The target was a bacterial HicA family toxin from a type II toxin-antitoxin system, with the sequence: MGRRRIWKPRQVIRALRRLGFTQDRKRGKGDHIWFYKQVICLGSEKHTITTMIDPGVDDIPHSTMGYILDALALDDERFYKAYKGKYTEEMYEEYLLTVPKKRLLPPAMRR

The starting binder was a nanobody of 113 residues: QVQLQESGGGLVQAGGSLRLSCAASGNVDSIIETGWYRQAPGKEREFVAAIFIGGETYYADSVKGRFTISRDNAKNTVYLQMNSLKPEDTAVYYCASNLGYYWGQGTQVTVSS

The site lay across the target's strands, which presented W34, Y36, K46, H47, T48, T50 and M52. It also took in a charged loop bearing D24, K26 and H32, and a partly helical stretch bearing K101, L105, P106, A108 and M109. Residues are numbered sequentially along each chain, without an antibody numbering scheme. All structures and outcomes were computed predictions, and none was tested by experiment.

In the starting model, the binder's CDR1 met target K26 through N27 and D29, and set I32 against target W34, Y36 and T50. CDR2 ran along the strands and reached the helical stretch, where framework residue F47 also lay against target A108 and M109. CDR3 placed N98, L99 and Y101 over target W34, T50, M52 and P106. This design was the first running best.

The first candidate carried I53V in CDR2, and predicted affinity fell sharply. Both isoleucine and valine rested against target Y36, so the contacts did not explain the size of the fall. Valine is one carbon smaller and may have covered the aromatic ring less fully.

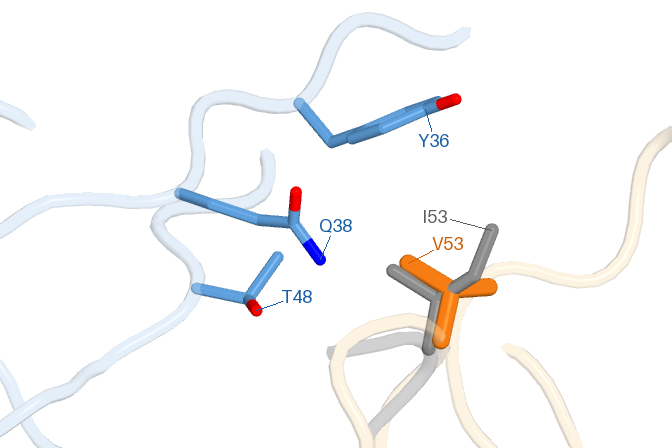
The I53V site is shown with target Y36, Q38 and T48, with the old side chain gray, the new one orange and target residues blue. The close-ups each come from a single predicted structure, whose polar contacts are dashed; the description keeps to bonds found in a majority of the models.

Y58R, also in CDR2, was predicted to be strongly deleterious. The tyrosine had hydrogen-bonded to target H47 and lain against H47, K101 and L105, whereas the arginine variant could not be placed reliably. Removing the ring and bringing a positive charge near target K101 were both plausible causes.

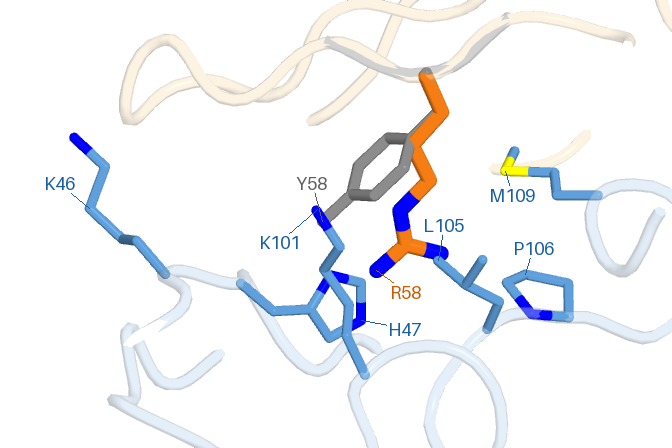
Y58R is overlaid on the earlier pose, beside target H47, K101 and L105.

The CDR1 pair N27P/S30I ranked better and became the running best. Proline gave up the asparagine's contact with target K26, including a hydrogen bond to its backbone. At position 30, serine had only grazed target D24 and K26, while isoleucine settled against target D24 and W34. The added nonpolar surface may have outweighed the lost bond, although neither mutation was tested alone.

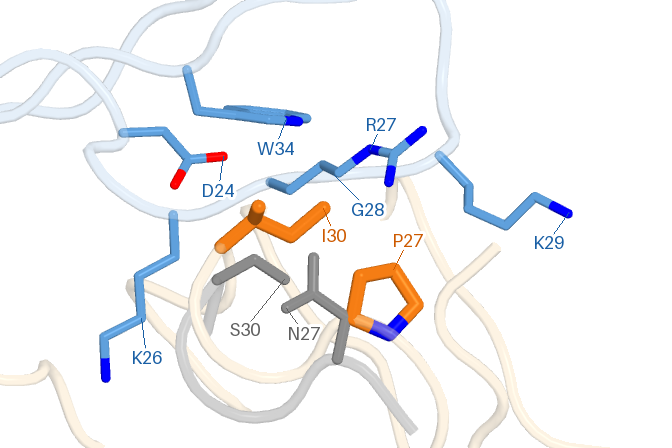
N27P and S30I are shown with target D24, K26, R27 and W34.

With P27G, predicted affinity rose, and the running best now carried G27 and I30. Neither proline nor glycine made a lasting contact with the target, but their neighbours gained some: binder V28 came against target K26, and binder D29 formed a hydrogen bond to target W34. Glycine permits backbone angles that proline forbids, so it probably let CDR1 fit more closely. In this model binder I30 lay against target D24 and Y36, with a backbone hydrogen bond to D24.

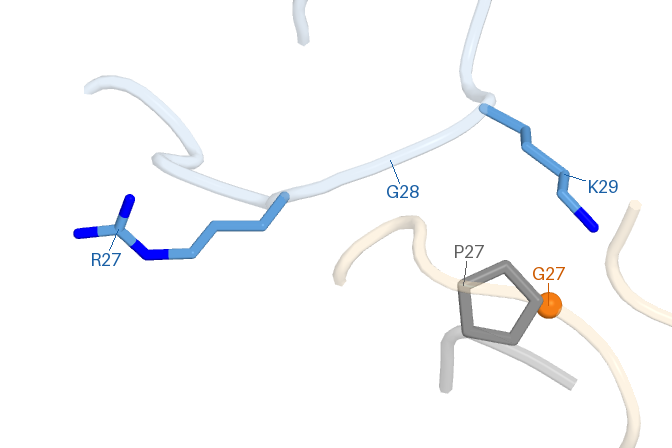
P27G is shown near target R27, G28 and K29.

The candidate I30S/Y58F was far inferior by the score. Serine merely brushed the target loop where isoleucine had packed, and the contacts recently gained by binder V28 and D29 disappeared. Phenylalanine still met target K101 and L105 but, lacking a hydroxyl, lost the hydrogen bond to target H47. Either mutation could have accounted for the result.

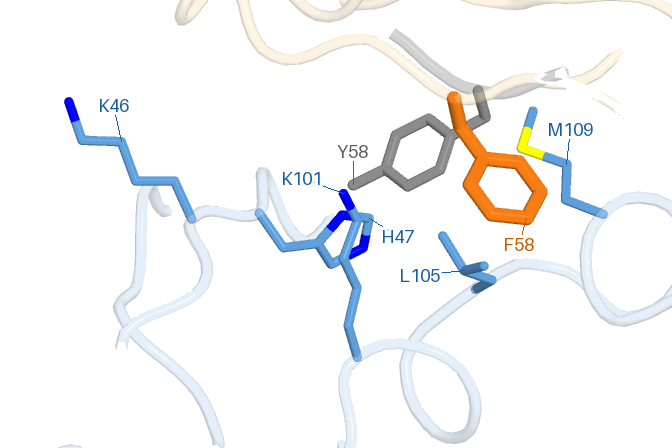
Y58F is shown with target H47, K101 and L105.

I30L/I53H ranked worse than the running best. Leucine, though an isomer of isoleucine, kept none of its contacts with target D24 and Y36, and binder D29 lost its salt bridge to target K26 and its bond to W34. Histidine stayed against target Y36 and added a hydrogen bond to it, while binder G54 and E56 found new polar partners. These CDR2 gains apparently did not offset a looser CDR1.

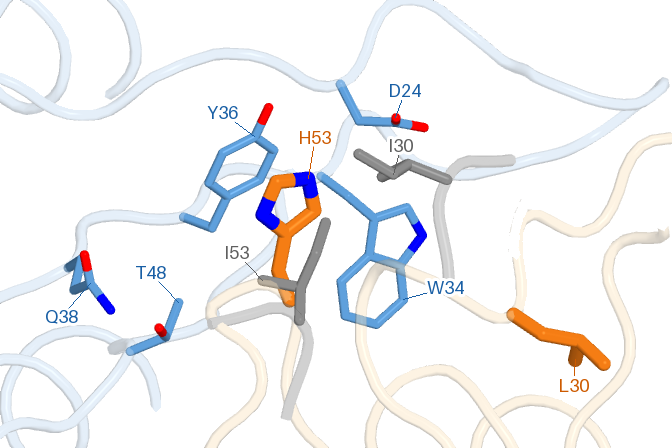
I30L and I53H are shown among target D24, W34, Y36 and Q38.

F52W in CDR2 was expected to hurt considerably. Tryptophan retained the phenylalanine's contacts with target H47, T48 and M109 and extended to T50 and P106. However, binder D29 lost its salt bridge, and binder E33 lost a contact with target M109. The larger ring may have displaced the rest of the binder, so that reaching more residues locally came at a cost elsewhere.

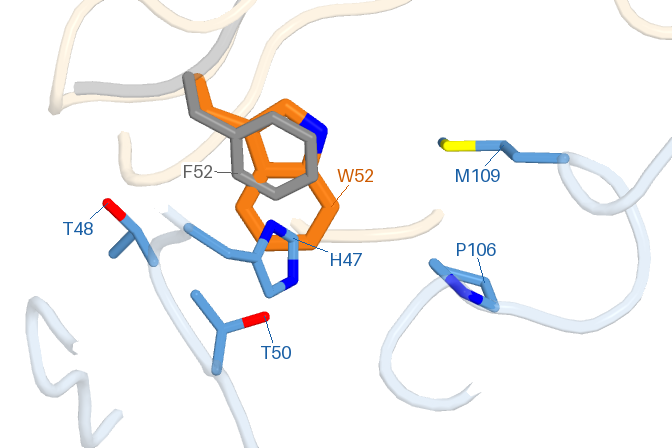
F52W is shown with target H47, T48, T50, P106 and M109.

Combining two CDR2 mutations as A50V/I53H made predicted affinity fall steeply. Valine touched target M109 as alanine had, and histidine remained on target Y36. A few contacts appeared elsewhere, but binder V28 and D29 lost interactions with target K26 and W34. The same losses had occurred in the other I53H candidate, suggesting that the histidine disturbed CDR1, although its effect was never isolated.

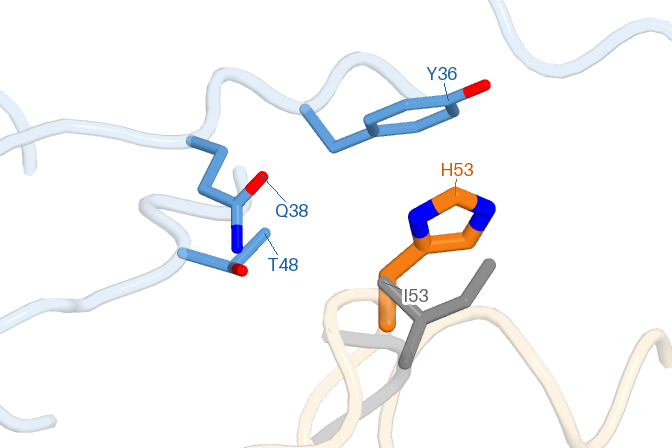
I53H is shown beside target Y36, Q38 and T48.

The next candidate, Y59N/Y101E, ranked far worse. Position 59 in CDR2 had no stable contact in either form. In CDR3, Y101 had covered target H32, W34 and M52 and hydrogen-bonded to H32. Glutamate bonded to both H32 and W34 but packed only against W34, and CDR1 again lost contacts. A carboxylate was probably a poor substitute for a ring on this largely nonpolar patch, though Y59N might also have unsettled the nanobody itself.

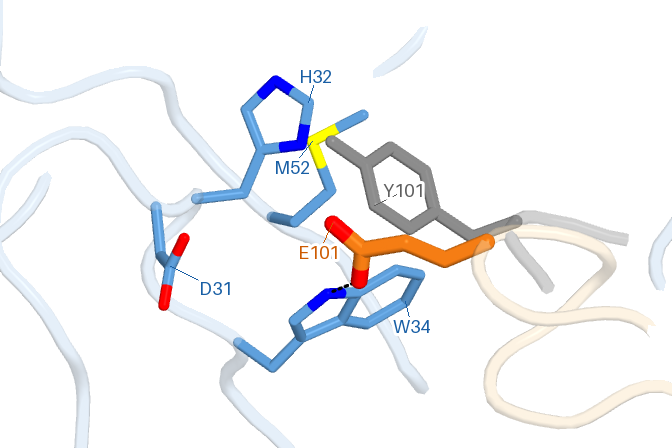
Y101E is shown with target D31, H32, W34 and M52.

A50F on its own was predicted to be highly deleterious. The alanine's methyl group had sat against target M109, and with phenylalanine there was no dependable model of the complex. Binder F47 and F52 already flanked that methionine, so there was probably no room for another ring.

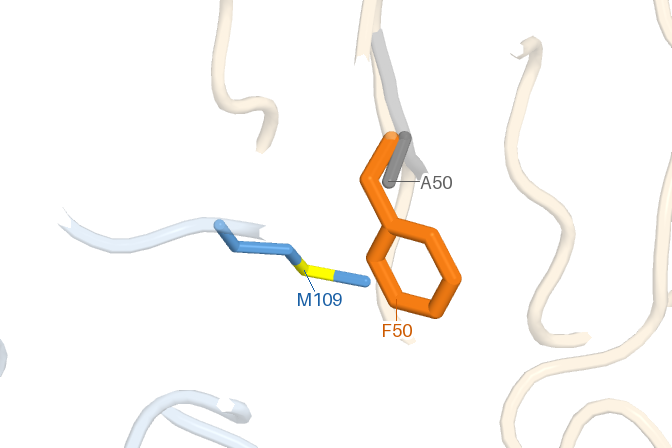
A50F is overlaid on the earlier pose, next to target M109.

Y58D brought a large fall in predicted affinity. Aspartate formed a salt bridge with target K101 and still touched L105, but no longer engaged H47. Binder G54 also lost its backbone hydrogen bond to target K46, and CDR1 loosened. A complementary charge evidently could not replace the reach, ring and hydroxyl of tyrosine.

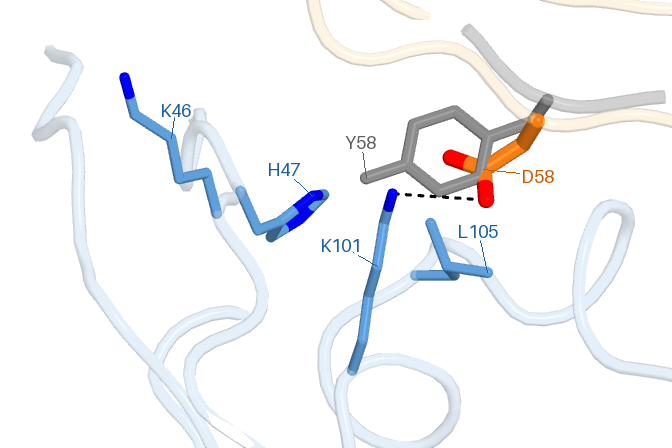
Y58D is shown with target K46, H47, K101 and L105.

In CDR1, D29N proved much inferior by the score. Aspartate had made a salt bridge with target K26 and a hydrogen bond to W34, despite lying near the like charge of target D24. The neutral amide bonded to D24 instead, the binder shifted, and binder I30 lost its hold on that residue. Relieving the repulsion seemed to be worth less than the interactions the charge had supported.

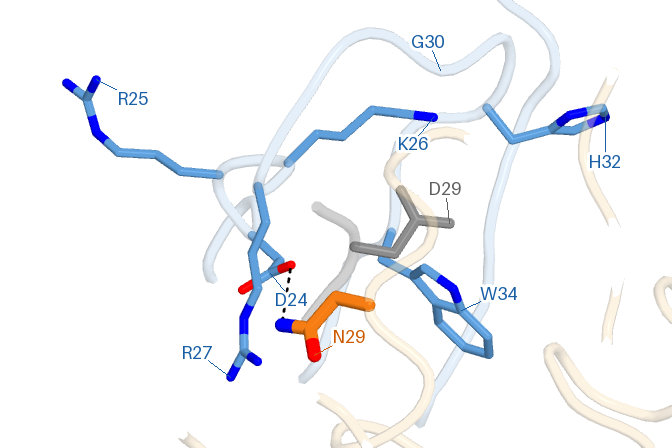
D29N is shown with target D24, K26, H32 and W34.

The pair I53T/L99K was expected to hurt badly. In the running best, I53 had met target Y36 and L99 in CDR3 had met target T50 and P106, but the variant had no trustworthy pose. Both mutations put polar groups where hydrocarbon had packed, a likely penalty that could not be divided between them.

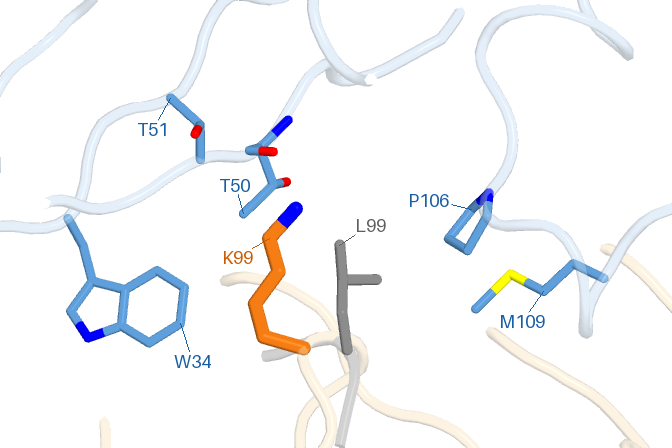
L99K is overlaid on the earlier pose, among target W34, T50, P106 and M109.

I53L was predicted to be neutral, and the running best kept its isoleucine. Leucine lay against target Y36 just as isoleucine had. Taken with the valine result, this suggested that the position needed enough nonpolar bulk and was fairly indifferent to where the side chain branched.

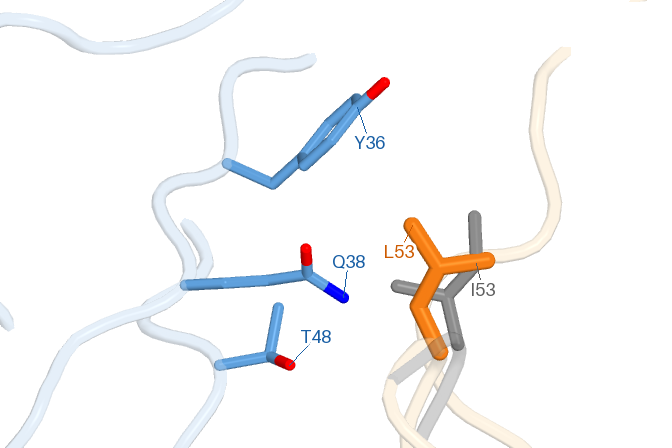
I53L is shown beside target Y36, Q38 and T48.

For I53N/N98I, predicted affinity fell a long way. The original residues had rested on target Y36 and W34 respectively, and the new complex was too uncertain for its contacts to be read. A polar amide at 53 may have suited Y36 poorly, but a branched side chain at 98 in CDR3 could also have contributed.

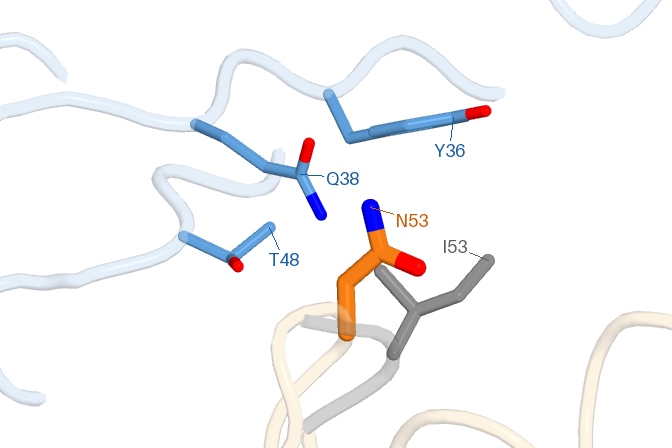
I53N is overlaid on the earlier pose, with target Y36, Q38 and T48.

I30G/G54E ranked much worse. Glycine at 30 removed the side chain that had met target D24 and Y36, and neighbouring CDR1 contacts were lost as well. Glutamate at 54 reached target Q38, but the backbone hydrogen bond from that position to target K46 was gone. Both loops thus appeared to have lost an anchor.

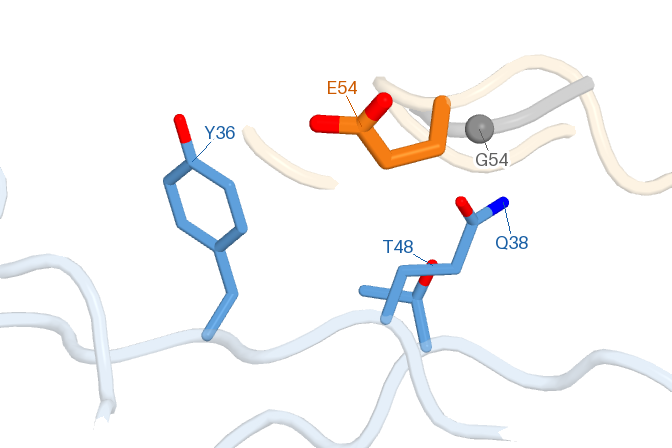
G54E is shown with target Y36, Q38 and T48.

The combination D29E/I53S was predicted to be severely deleterious. Glutamate preserved the aspartate's charge yet only skimmed target K26 and W34, making neither the salt bridge nor the hydrogen bond. Serine lost contact with target Y36. The longer acid may have been misplaced, although the loss of bulk at 53 could alone have been enough.

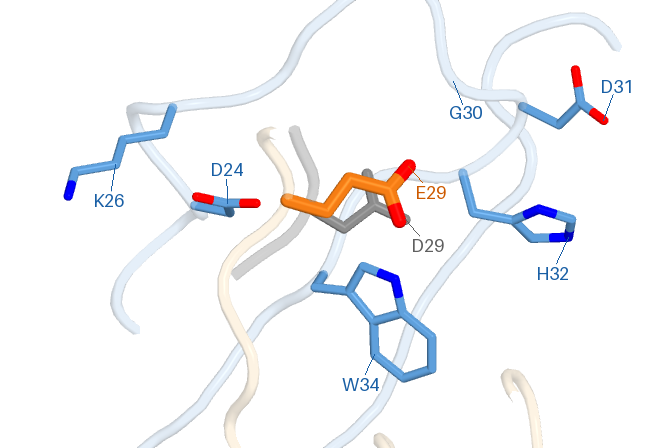
D29E is shown with target D24, K26, H32 and W34.

With F52H, the design was far inferior by the score. Phenylalanine had fitted among target H47, T48 and M109, whereas the histidine variant yielded no reliable arrangement. A smaller, more polar ring probably matched this surface poorly. Since tryptophan had also ranked far worse, the position appeared to be selective even among aromatic rings.

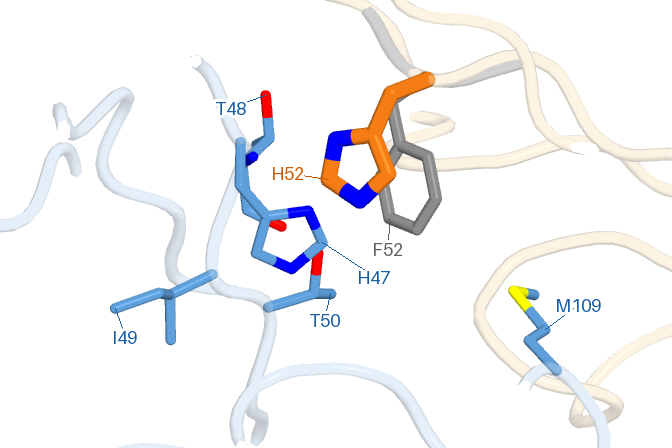
F52H is overlaid on the earlier pose, with target H47, T48, T50 and M109.

The best design overall was the one reached through N27P/S30I and then P27G. It differed from the start by N27G/S30I, ranked better than the start and had a confidently predicted interface. Its sequence was: QVQLQESGGGLVQAGGSLRLSCAASGGVDIIIETGWYRQAPGKEREFVAAIFIGGETYYADSVKGRFTISRDNAKNTVYLQMNSLKPEDTAVYYCASNLGYYWGQGTQVTVSS

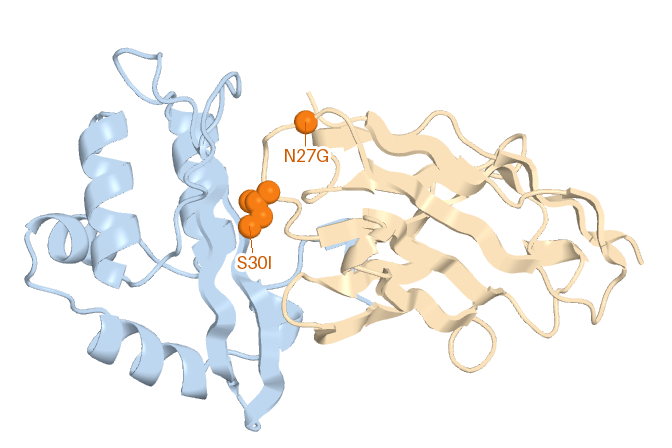
The whole complex is shown with the target pale blue, the binder pale orange and the changes at binder positions 27 and 30 as orange spheres.

Overall, the predictions favored a binder that held the target's charged loop and its strands at the same time. In CDR1 this meant glycine at 27, apparently for backbone freedom, and aspartate at 29 to engage target K26 and W34. Isoleucine at 30 packed against target D24 and Y36, although that position was only ever changed alongside another. In CDR2 the predictions favored a small residue at 50 beside target M109, phenylalanine at 52, isoleucine or leucine at 53 against target Y36, and tyrosine at 58 to span target H47, K101 and L105. Paired mutations gave weaker support for keeping binder G54, N98, L99 and Y101, while I32, E33, F47 and E56 made contacts that were never probed directly.

The changes to avoid, by these predictions, were extra bulk at 50 or 52, smaller or more polar side chains at the nonpolar contacts, and removal of the charge at 29. A new salt bridge or hydrogen bond did not raise predicted affinity when it came at the expense of CDR1's contacts with target K26 and W34.